The target is a DUF6314 domain-containing protein from Rhodobacterales.

Target sequence: MPDLEEFVGDWTLTREIRDAYAGQNARFDGRACFSPGDGGLMYVERGVLCLPGQAPMTAERQYLWRQGPGGVEVFFNDGRFFHAIGPGDRPEAMHDCAPDRYHVRYDFAQWPRWTSVWQVSGPRKDYVMRSDFAPAG

Starting minibinder sequence: MTVGVSVSVEFDPYPLREDIREAVRALRRRARAERLPRTAPVVVEFRYDNGSTLTLRAPSLDALERWAR

All structures and outcomes here are computed rather than measured, with effects on binding inferred from models of the complex.

## Trial 1: position 59

Changing the binder's proline 59 to valine is predicted to be neutral. The proline sits in a loop and rests against target Ala55, which the valine only grazes, while binder Trp67 picks up a contact with target Gln54. The proline's contact appears dispensable, and the starting design remains the baseline.

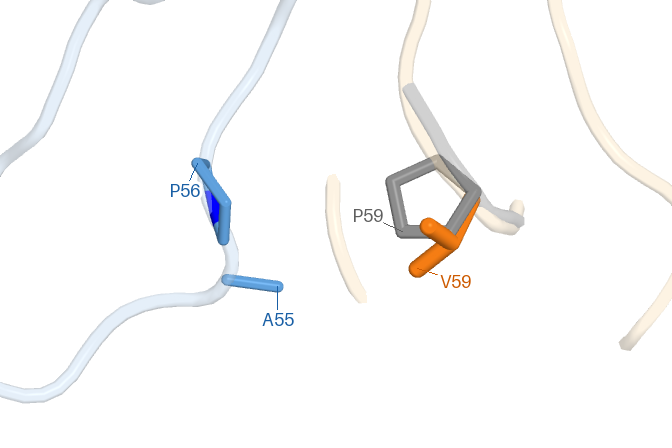
Proline 59 to valine near target Ala55 and Pro56, with the old side chain gray, the new one orange and target residues blue. Throughout, dashed lines are the polar contacts of just the one model drawn; the description keeps to bonds found in a majority of the models.

## Trial 2: positions 22 and 52

With glutamate 22 to valine and serine 52 to glycine, predicted binding is much stronger, and both substitutions enter the baseline. Position 22, in the binder's first helix, makes no lasting target contact in either form. In the third strand, Ser52 lies against target Phe76, whereas glycine just brushes Phe76, Asn77 and Asp78. Binder Phe11 gains packing with target His95 and Tyr102, and binder Asn50 gains a hydrogen bond to His95. Removing the serine side chain may let the neighboring loops settle closer, but neither substitution is tested alone.

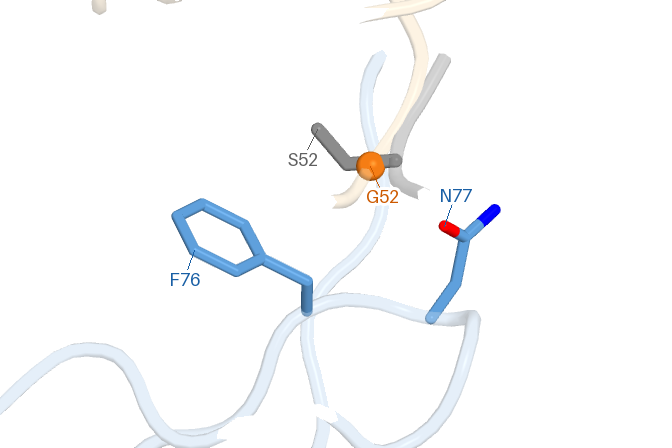
Serine 52 to glycine, beside target Phe76 and Asn77.

## Trial 3: positions 17 and 54

The modelled interface deteriorates on changing arginine 17 to phenylalanine and leucine 54 to tyrosine. In the first helix, Arg17 hydrogen-bonds to target Gln24; phenylalanine replaces that bond with packing against Ala22, Gln24 and Leu51. In the third strand, tyrosine keeps the leucine's contact with target Arg61 and also reaches Ala59. The lost polar contact may outweigh the added packing, though either ring could be responsible. The baseline stands.

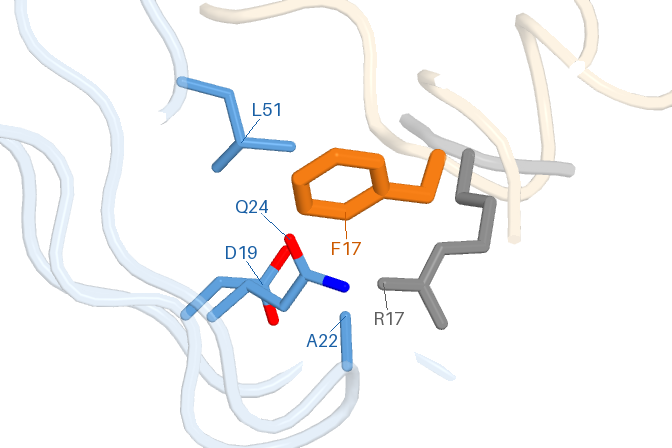
Arginine 17 to phenylalanine, with target Asp19, Ala22, Gln24 and Leu51.

## Trial 4: position 20

Isoleucine 20 to valine leaves predicted binding essentially unchanged and is not retained. This first-helix residue only skims target Met57, and the shorter valine has no persistent contact. Elsewhere, binder Tyr14 and Tyr48 gain packing while Trp67 loses some, with no evident net effect.

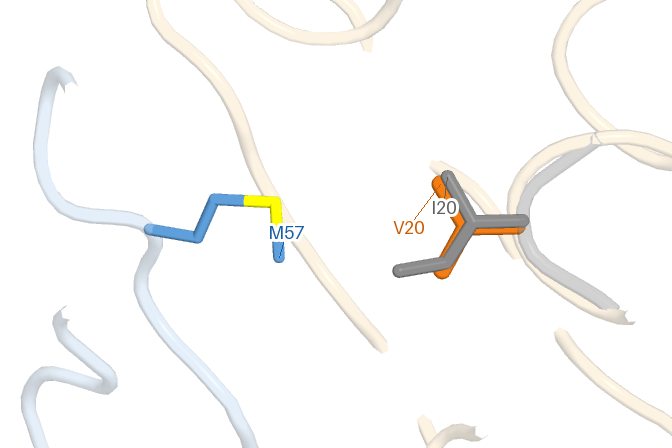
Isoleucine 20 to valine, near target Met57.

## Trial 5: positions 54 and 63

Leucine 54 to tryptophan, together with alanine 63 to tryptophan, is predicted to be deleterious. Trp54 extends beyond target Arg61 to Phe28, Ala59 and Glu60. In the second helix, Trp63 covers target Ala55 and Met57, where alanine hardly reaches Ala55. However, binder Asp12 loses its salt bridge to target Lys125, and binder Arg17 its bond to Gln24. The bulky rings may shift the binder at the expense of these distant polar contacts. Neither is kept.

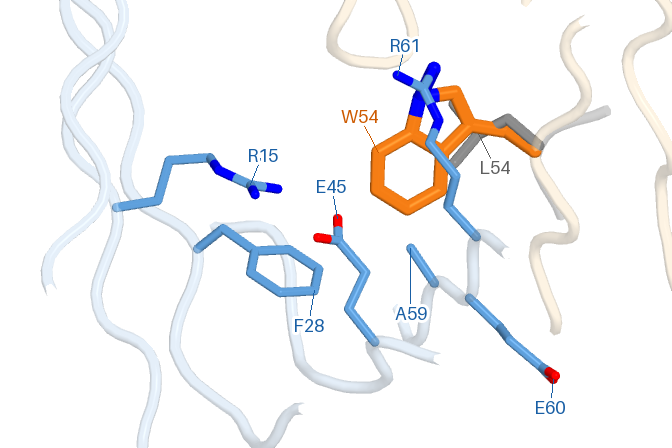
Leucine 54 to tryptophan, among target Arg15, Phe28, Glu45, Ala59, Glu60 and Arg61.

## Trial 6: positions 50 and 54

The modelled interface improves with asparagine 50 to glutamate and leucine 54 to glutamate, giving a new baseline. Glu54 still lies along target Arg61 and adds a salt bridge, a charge pairing that leucine, tyrosine and tryptophan cannot offer. In the loop before the third strand, Glu50 keeps the contact with target Phe76 and trades the asparagine's hydrogen bond to His95 for packing on Cys97. Binder Glu10 also gains a salt bridge to target Lys125. Pairing with Arg61 is a plausible source of the gain, although it is not isolated.

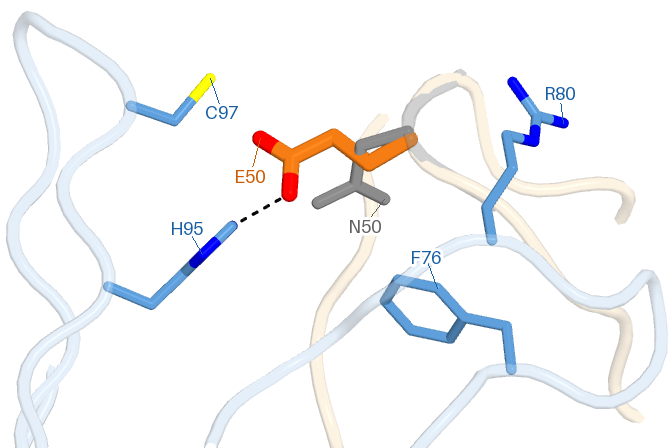
Asparagine 50 to glutamate, with target Phe76, Arg80, His95 and Cys97.

## Trial 7: position 59

Proline 59 to tyrosine is expected neither to help nor to hurt, so the proline stays. The ring keeps the contact with target Ala55 and extends to Pro56. Since valine is also neutral here, the amount of packing against this target loop seems to matter little.

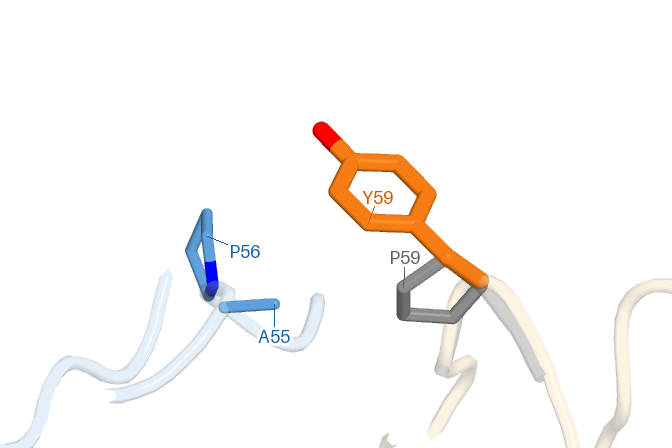
Proline 59 to tyrosine, beside target Ala55 and Pro56.

## Trial 8: position 66

Changing arginine 66 to aspartate is predicted to be neutral, and the baseline is unchanged. Both side chains, on the second helix, make only glancing contact with target Gln54. Reversing the charge probably has little effect because neither residue has a charged partner on the target.

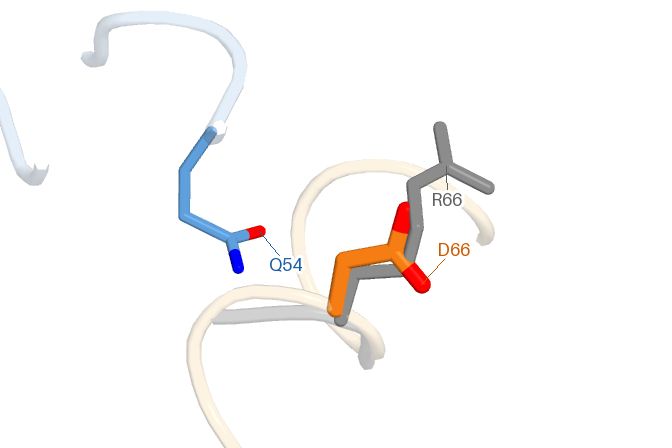
Arginine 66 to aspartate, near target Gln54.

## Trial 9: positions 10 and 17

Predicted binding is weaker with glutamate 10 to phenylalanine and arginine 17 to glutamine, and both are discarded. Glu10, in the first strand, lies close to the like charge of target Asp100 but forms a salt bridge with Lys125. Phenylalanine removes both interactions and finds no stable contact. Arg17, which in this baseline touches target Ala22 and hydrogen-bonds to its backbone, gives way to a glutamine that scarcely reaches it. Either lost polar contact could explain the decline.

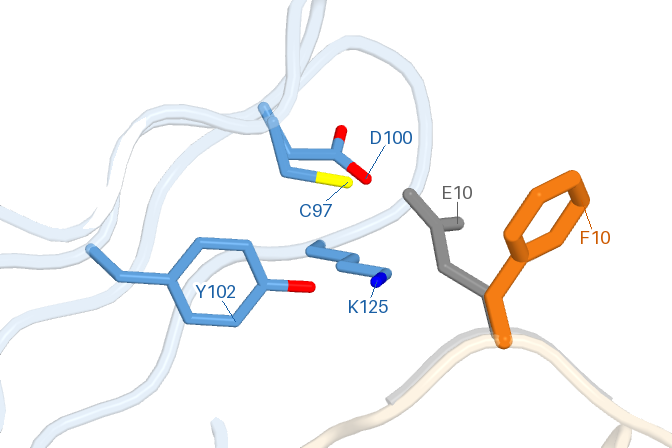
Glutamate 10 to phenylalanine, with target Cys97, Asp100, Tyr102 and Lys125.

## Trial 10: positions 12 and 48

Aspartate 12 to leucine with tyrosine 48 to aspartate is predicted to be strongly deleterious and is rejected. The complex cannot be modelled with confidence, so only the old contacts are informative. Asp12, in the loop after the first strand, hydrogen-bonds to target Tyr102 and Tyr127 and pairs with Lys125, interactions that a leucine side chain cannot make. Tyr48, in the second strand, lies against target Arg61 and hydrogen-bonds to it. Either loss could unseat the binder.

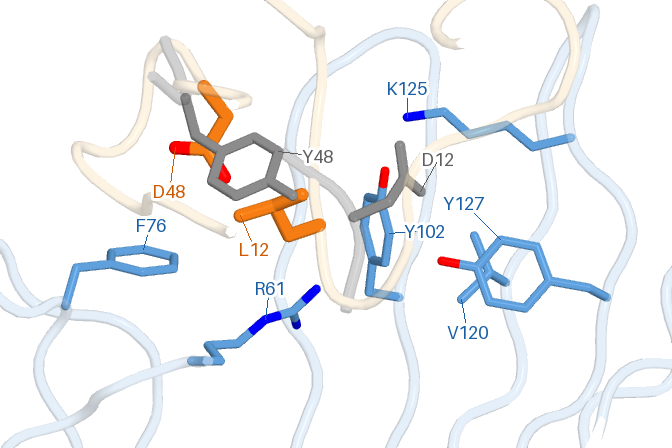
Aspartate 12 to leucine and tyrosine 48 to aspartate, with target Arg61, Phe76, Tyr102, Val120, Lys125 and Tyr127.

## Trial 11: positions 11 and 55

The modelled interface deteriorates sharply after phenylalanine 11 to glutamine and threonine 55 to arginine, leaving the baseline in place. Phe11 nestles against target Phe76 and Phe82; glutamine loses Phe82, and binder Pro13 and Pro15 also lose packing in the same loop. Position 55 pairs with target Glu60 through the backbone, a bond that arginine preserves. A polar side chain in an aromatic pocket is thus the likelier cause, though the two effects are not separated.

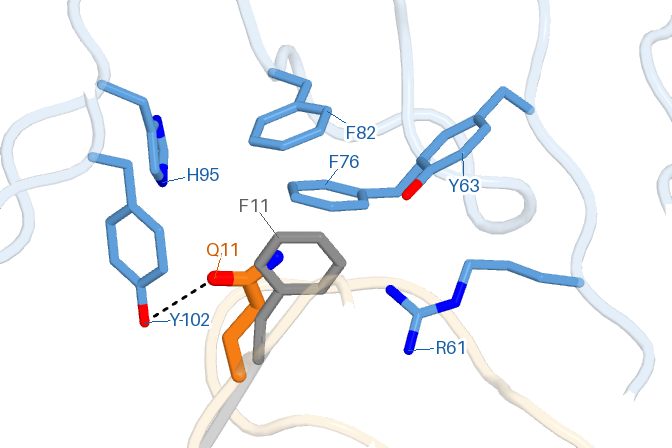
Phenylalanine 11 to glutamine, among target Arg61, Tyr63, Phe76, Phe82, His95 and Tyr102.

## Trial 12: positions 50 and 53

Glutamate 50 to asparagine and threonine 53 to asparagine are together predicted to be neutral, and neither is adopted. Asn50 recovers the hydrogen bond to target His95 and gives up Cys97. In the third strand, Asn53 still hydrogen-bonds to target Asn77, but without the threonine's additional backbone bond. Tolerance of the reversion at position 50 suggests that Glu54 supplies most of the gain in trial 6, unless Asn53 masks a loss.

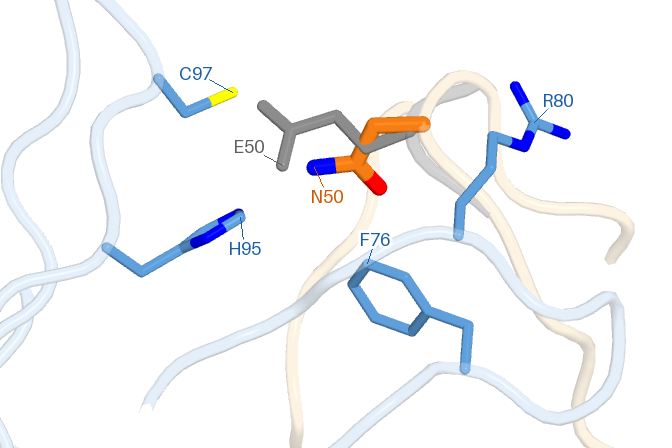
Glutamate 50 to asparagine, with target Phe76, Arg80, His95 and Cys97.

## Trial 13: positions 14 and 17

Combining tyrosine 14 to phenylalanine with arginine 17 to glutamate is expected to hurt considerably, and the pair is dropped. The loop residue Phe14 retains the tyrosine's packing on target Ile17, Ala26 and Tyr127 and adds Leu49. Glu17 loses the arginine's bond to the backbone of target Ala22, whose carbonyl oxygen needs a donor that a carboxylate lacks. Binder Asp12 also loses contacts with target Arg61, Tyr102 and Tyr127. Arg17 is now replaced in three unfavorable pairs, which implicates it without proving its role.

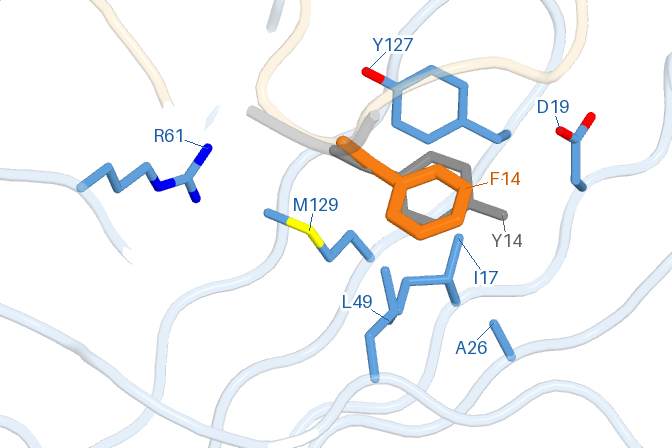
Tyrosine 14 to phenylalanine, with target Ile17, Asp19, Ala26, Leu49, Arg61, Tyr127 and Met129.

## Trial 14: positions 50 and 67

Glutamate 50 to aspartate plus tryptophan 67 to histidine weakens predicted binding, so the baseline holds. Asp50 keeps target Phe76 and Cys97 and adds hydrogen bonds with His95 and Arg80. On the second helix, Trp67 spans target Leu49, Cys50, Leu51, Gln54 and Met57. The smaller, more polar histidine keeps only Gln54 and Met57, with a new bond to the backbone of Ala55. Reduced coverage of this largely hydrophobic patch may account for the result.

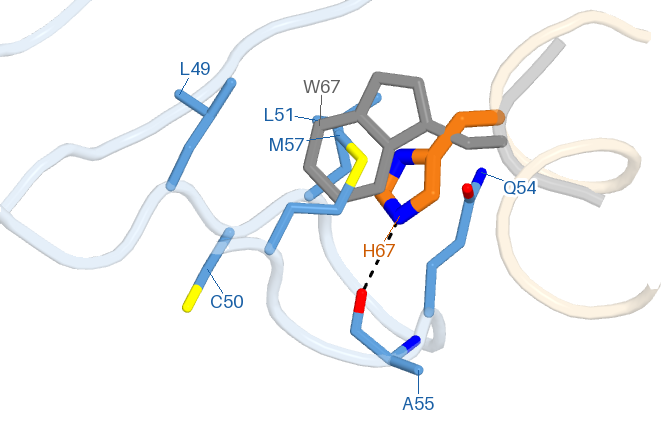
Tryptophan 67 to histidine, with target Leu49, Cys50, Leu51, Gln54, Ala55 and Met57.

## Trial 15: positions 13 and 58

Predicted binding is much weaker with proline 13 to tryptophan and alanine 58 to tyrosine, and neither is carried forward. No reliable binding pose emerges. In the baseline, Pro13 sits against target Tyr102, Trp118, Tyr127 and Met129, and Ala58, in the third strand, against Met57. One or both rings may be too large for these sites, but the uncertain model cannot show which.

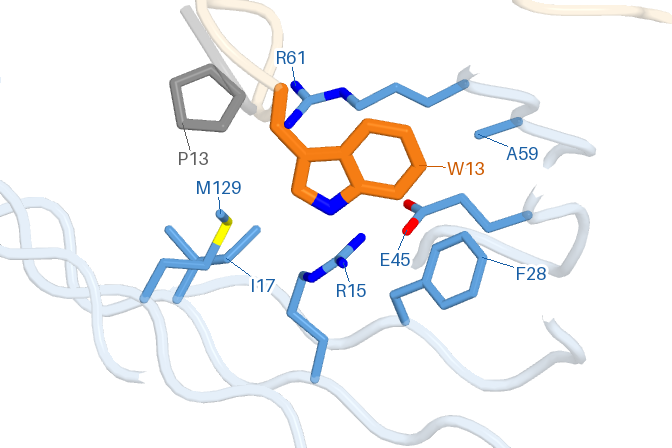
Proline 13 to tryptophan, with target Arg15, Ile17, Phe28, Glu45, Ala59, Arg61 and Met129.

## Trial 16: positions 15 and 48

Proline 15 to asparagine alongside tyrosine 48 to glutamate is predicted to be highly deleterious, and the baseline is retained. Asn15 loses the proline's contact with target Leu49. Glu48 exchanges the tyrosine's packing and hydrogen bond with target Arg61 for a salt bridge, while binder Pro13 pulls away from target Trp118 and Tyr127. Losing the rigid proline or the tyrosine ring may loosen the loop. Unlike in trial 6, a new salt bridge to Arg61 accompanies a decline.

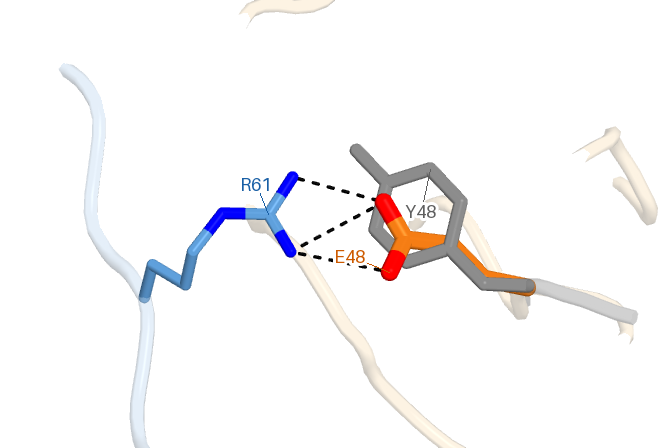
Tyrosine 48 to glutamate, beside target Arg61.

## Trial 17: position 13

Proline 13 to leucine is predicted to be beneficial and joins the baseline. Leucine keeps the contacts with target Tyr102, Trp118, Tyr127 and Met129, reaches Phe82, and forms backbone hydrogen bonds with Arg61 and Tyr127. Binder Phe11 regains packing with target His95 and Tyr102, although binder Asp12 loses Tyr102 and Glu10 switches from target Lys125 to Arg124. The gain belongs to this single substitution, probably because leucine fills the aromatic pocket more fully and, unlike proline, has a backbone NH to donate.

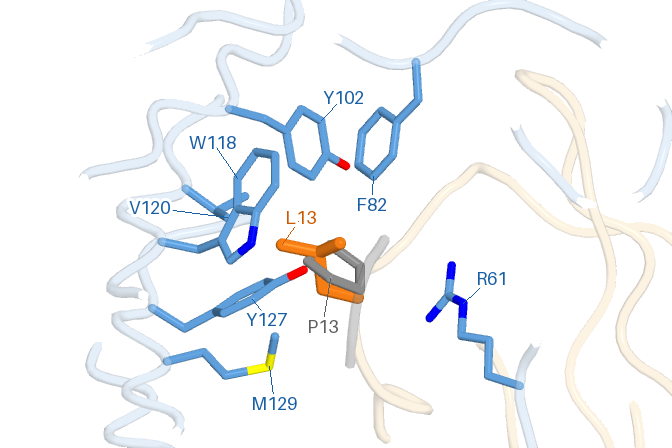
Proline 13 to leucine, among target Arg61, Phe82, Tyr102, Trp118, Val120, Tyr127 and Met129.

## The resulting design

The best design overall carries proline 13 to leucine, glutamate 22 to valine, asparagine 50 to glutamate, serine 52 to glycine and leucine 54 to glutamate. Its interface is modelled with confidence, and its predicted binding is much stronger than that of the starting design.

Final sequence: MTVGVSVSVEFDLYPLREDIRVAVRALRRRARAERLPRTAPVVVEFRYDEGGTETLRAPSLDALERWAR

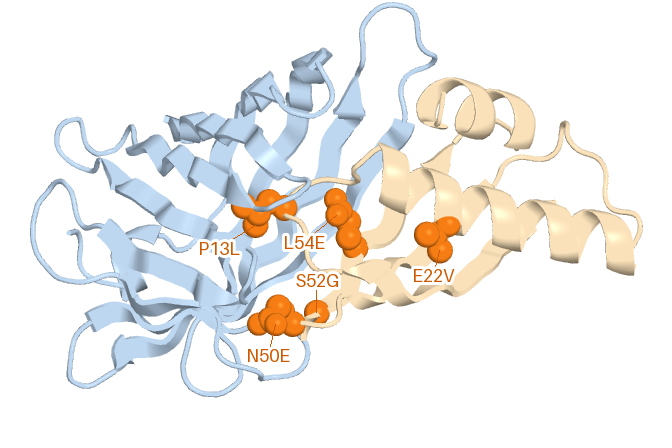
The final complex, with the target pale blue, the binder pale orange and side chains that differ from the start as orange spheres.

## What the target asks of a binder

The predictions favor a binder loop that fills the target's aromatic pocket, with an aromatic ring at position 11 against Phe76 and Phe82 and a medium-sized aliphatic side chain at 13 against Tyr102, Trp118, Tyr127 and Met129. Around these, they favor acidic residues at binder positions 10 and 12 facing target Arg124 and Lys125, tyrosine at 14, proline at 15, and arginine at 17 to donate a hydrogen bond to target Ala22 or Gln24.

The binder's third strand pairs through its backbone with target Thr58 and Glu60. Here the models favor glycine at 52, which arrives together with valine at 22, and glutamate at 54 to meet target Arg61, with Tyr48 packed against the same arginine. A large hydrophobic side chain at binder position 67 covers target Leu51 and Met57. Positions 20, 59 and 66 tolerate the changes tried, and 50 appears to accept asparagine or glutamate.

The predictions argue against large rings at 13, 54, 58 and 63, polar replacements at 11, 15 and 67, acids at 48, and loss of the charges at 10, 12 and 17. Each of these cautions comes from paired substitutions, so the evidence for any one of them is weaker than that for leucine at 13.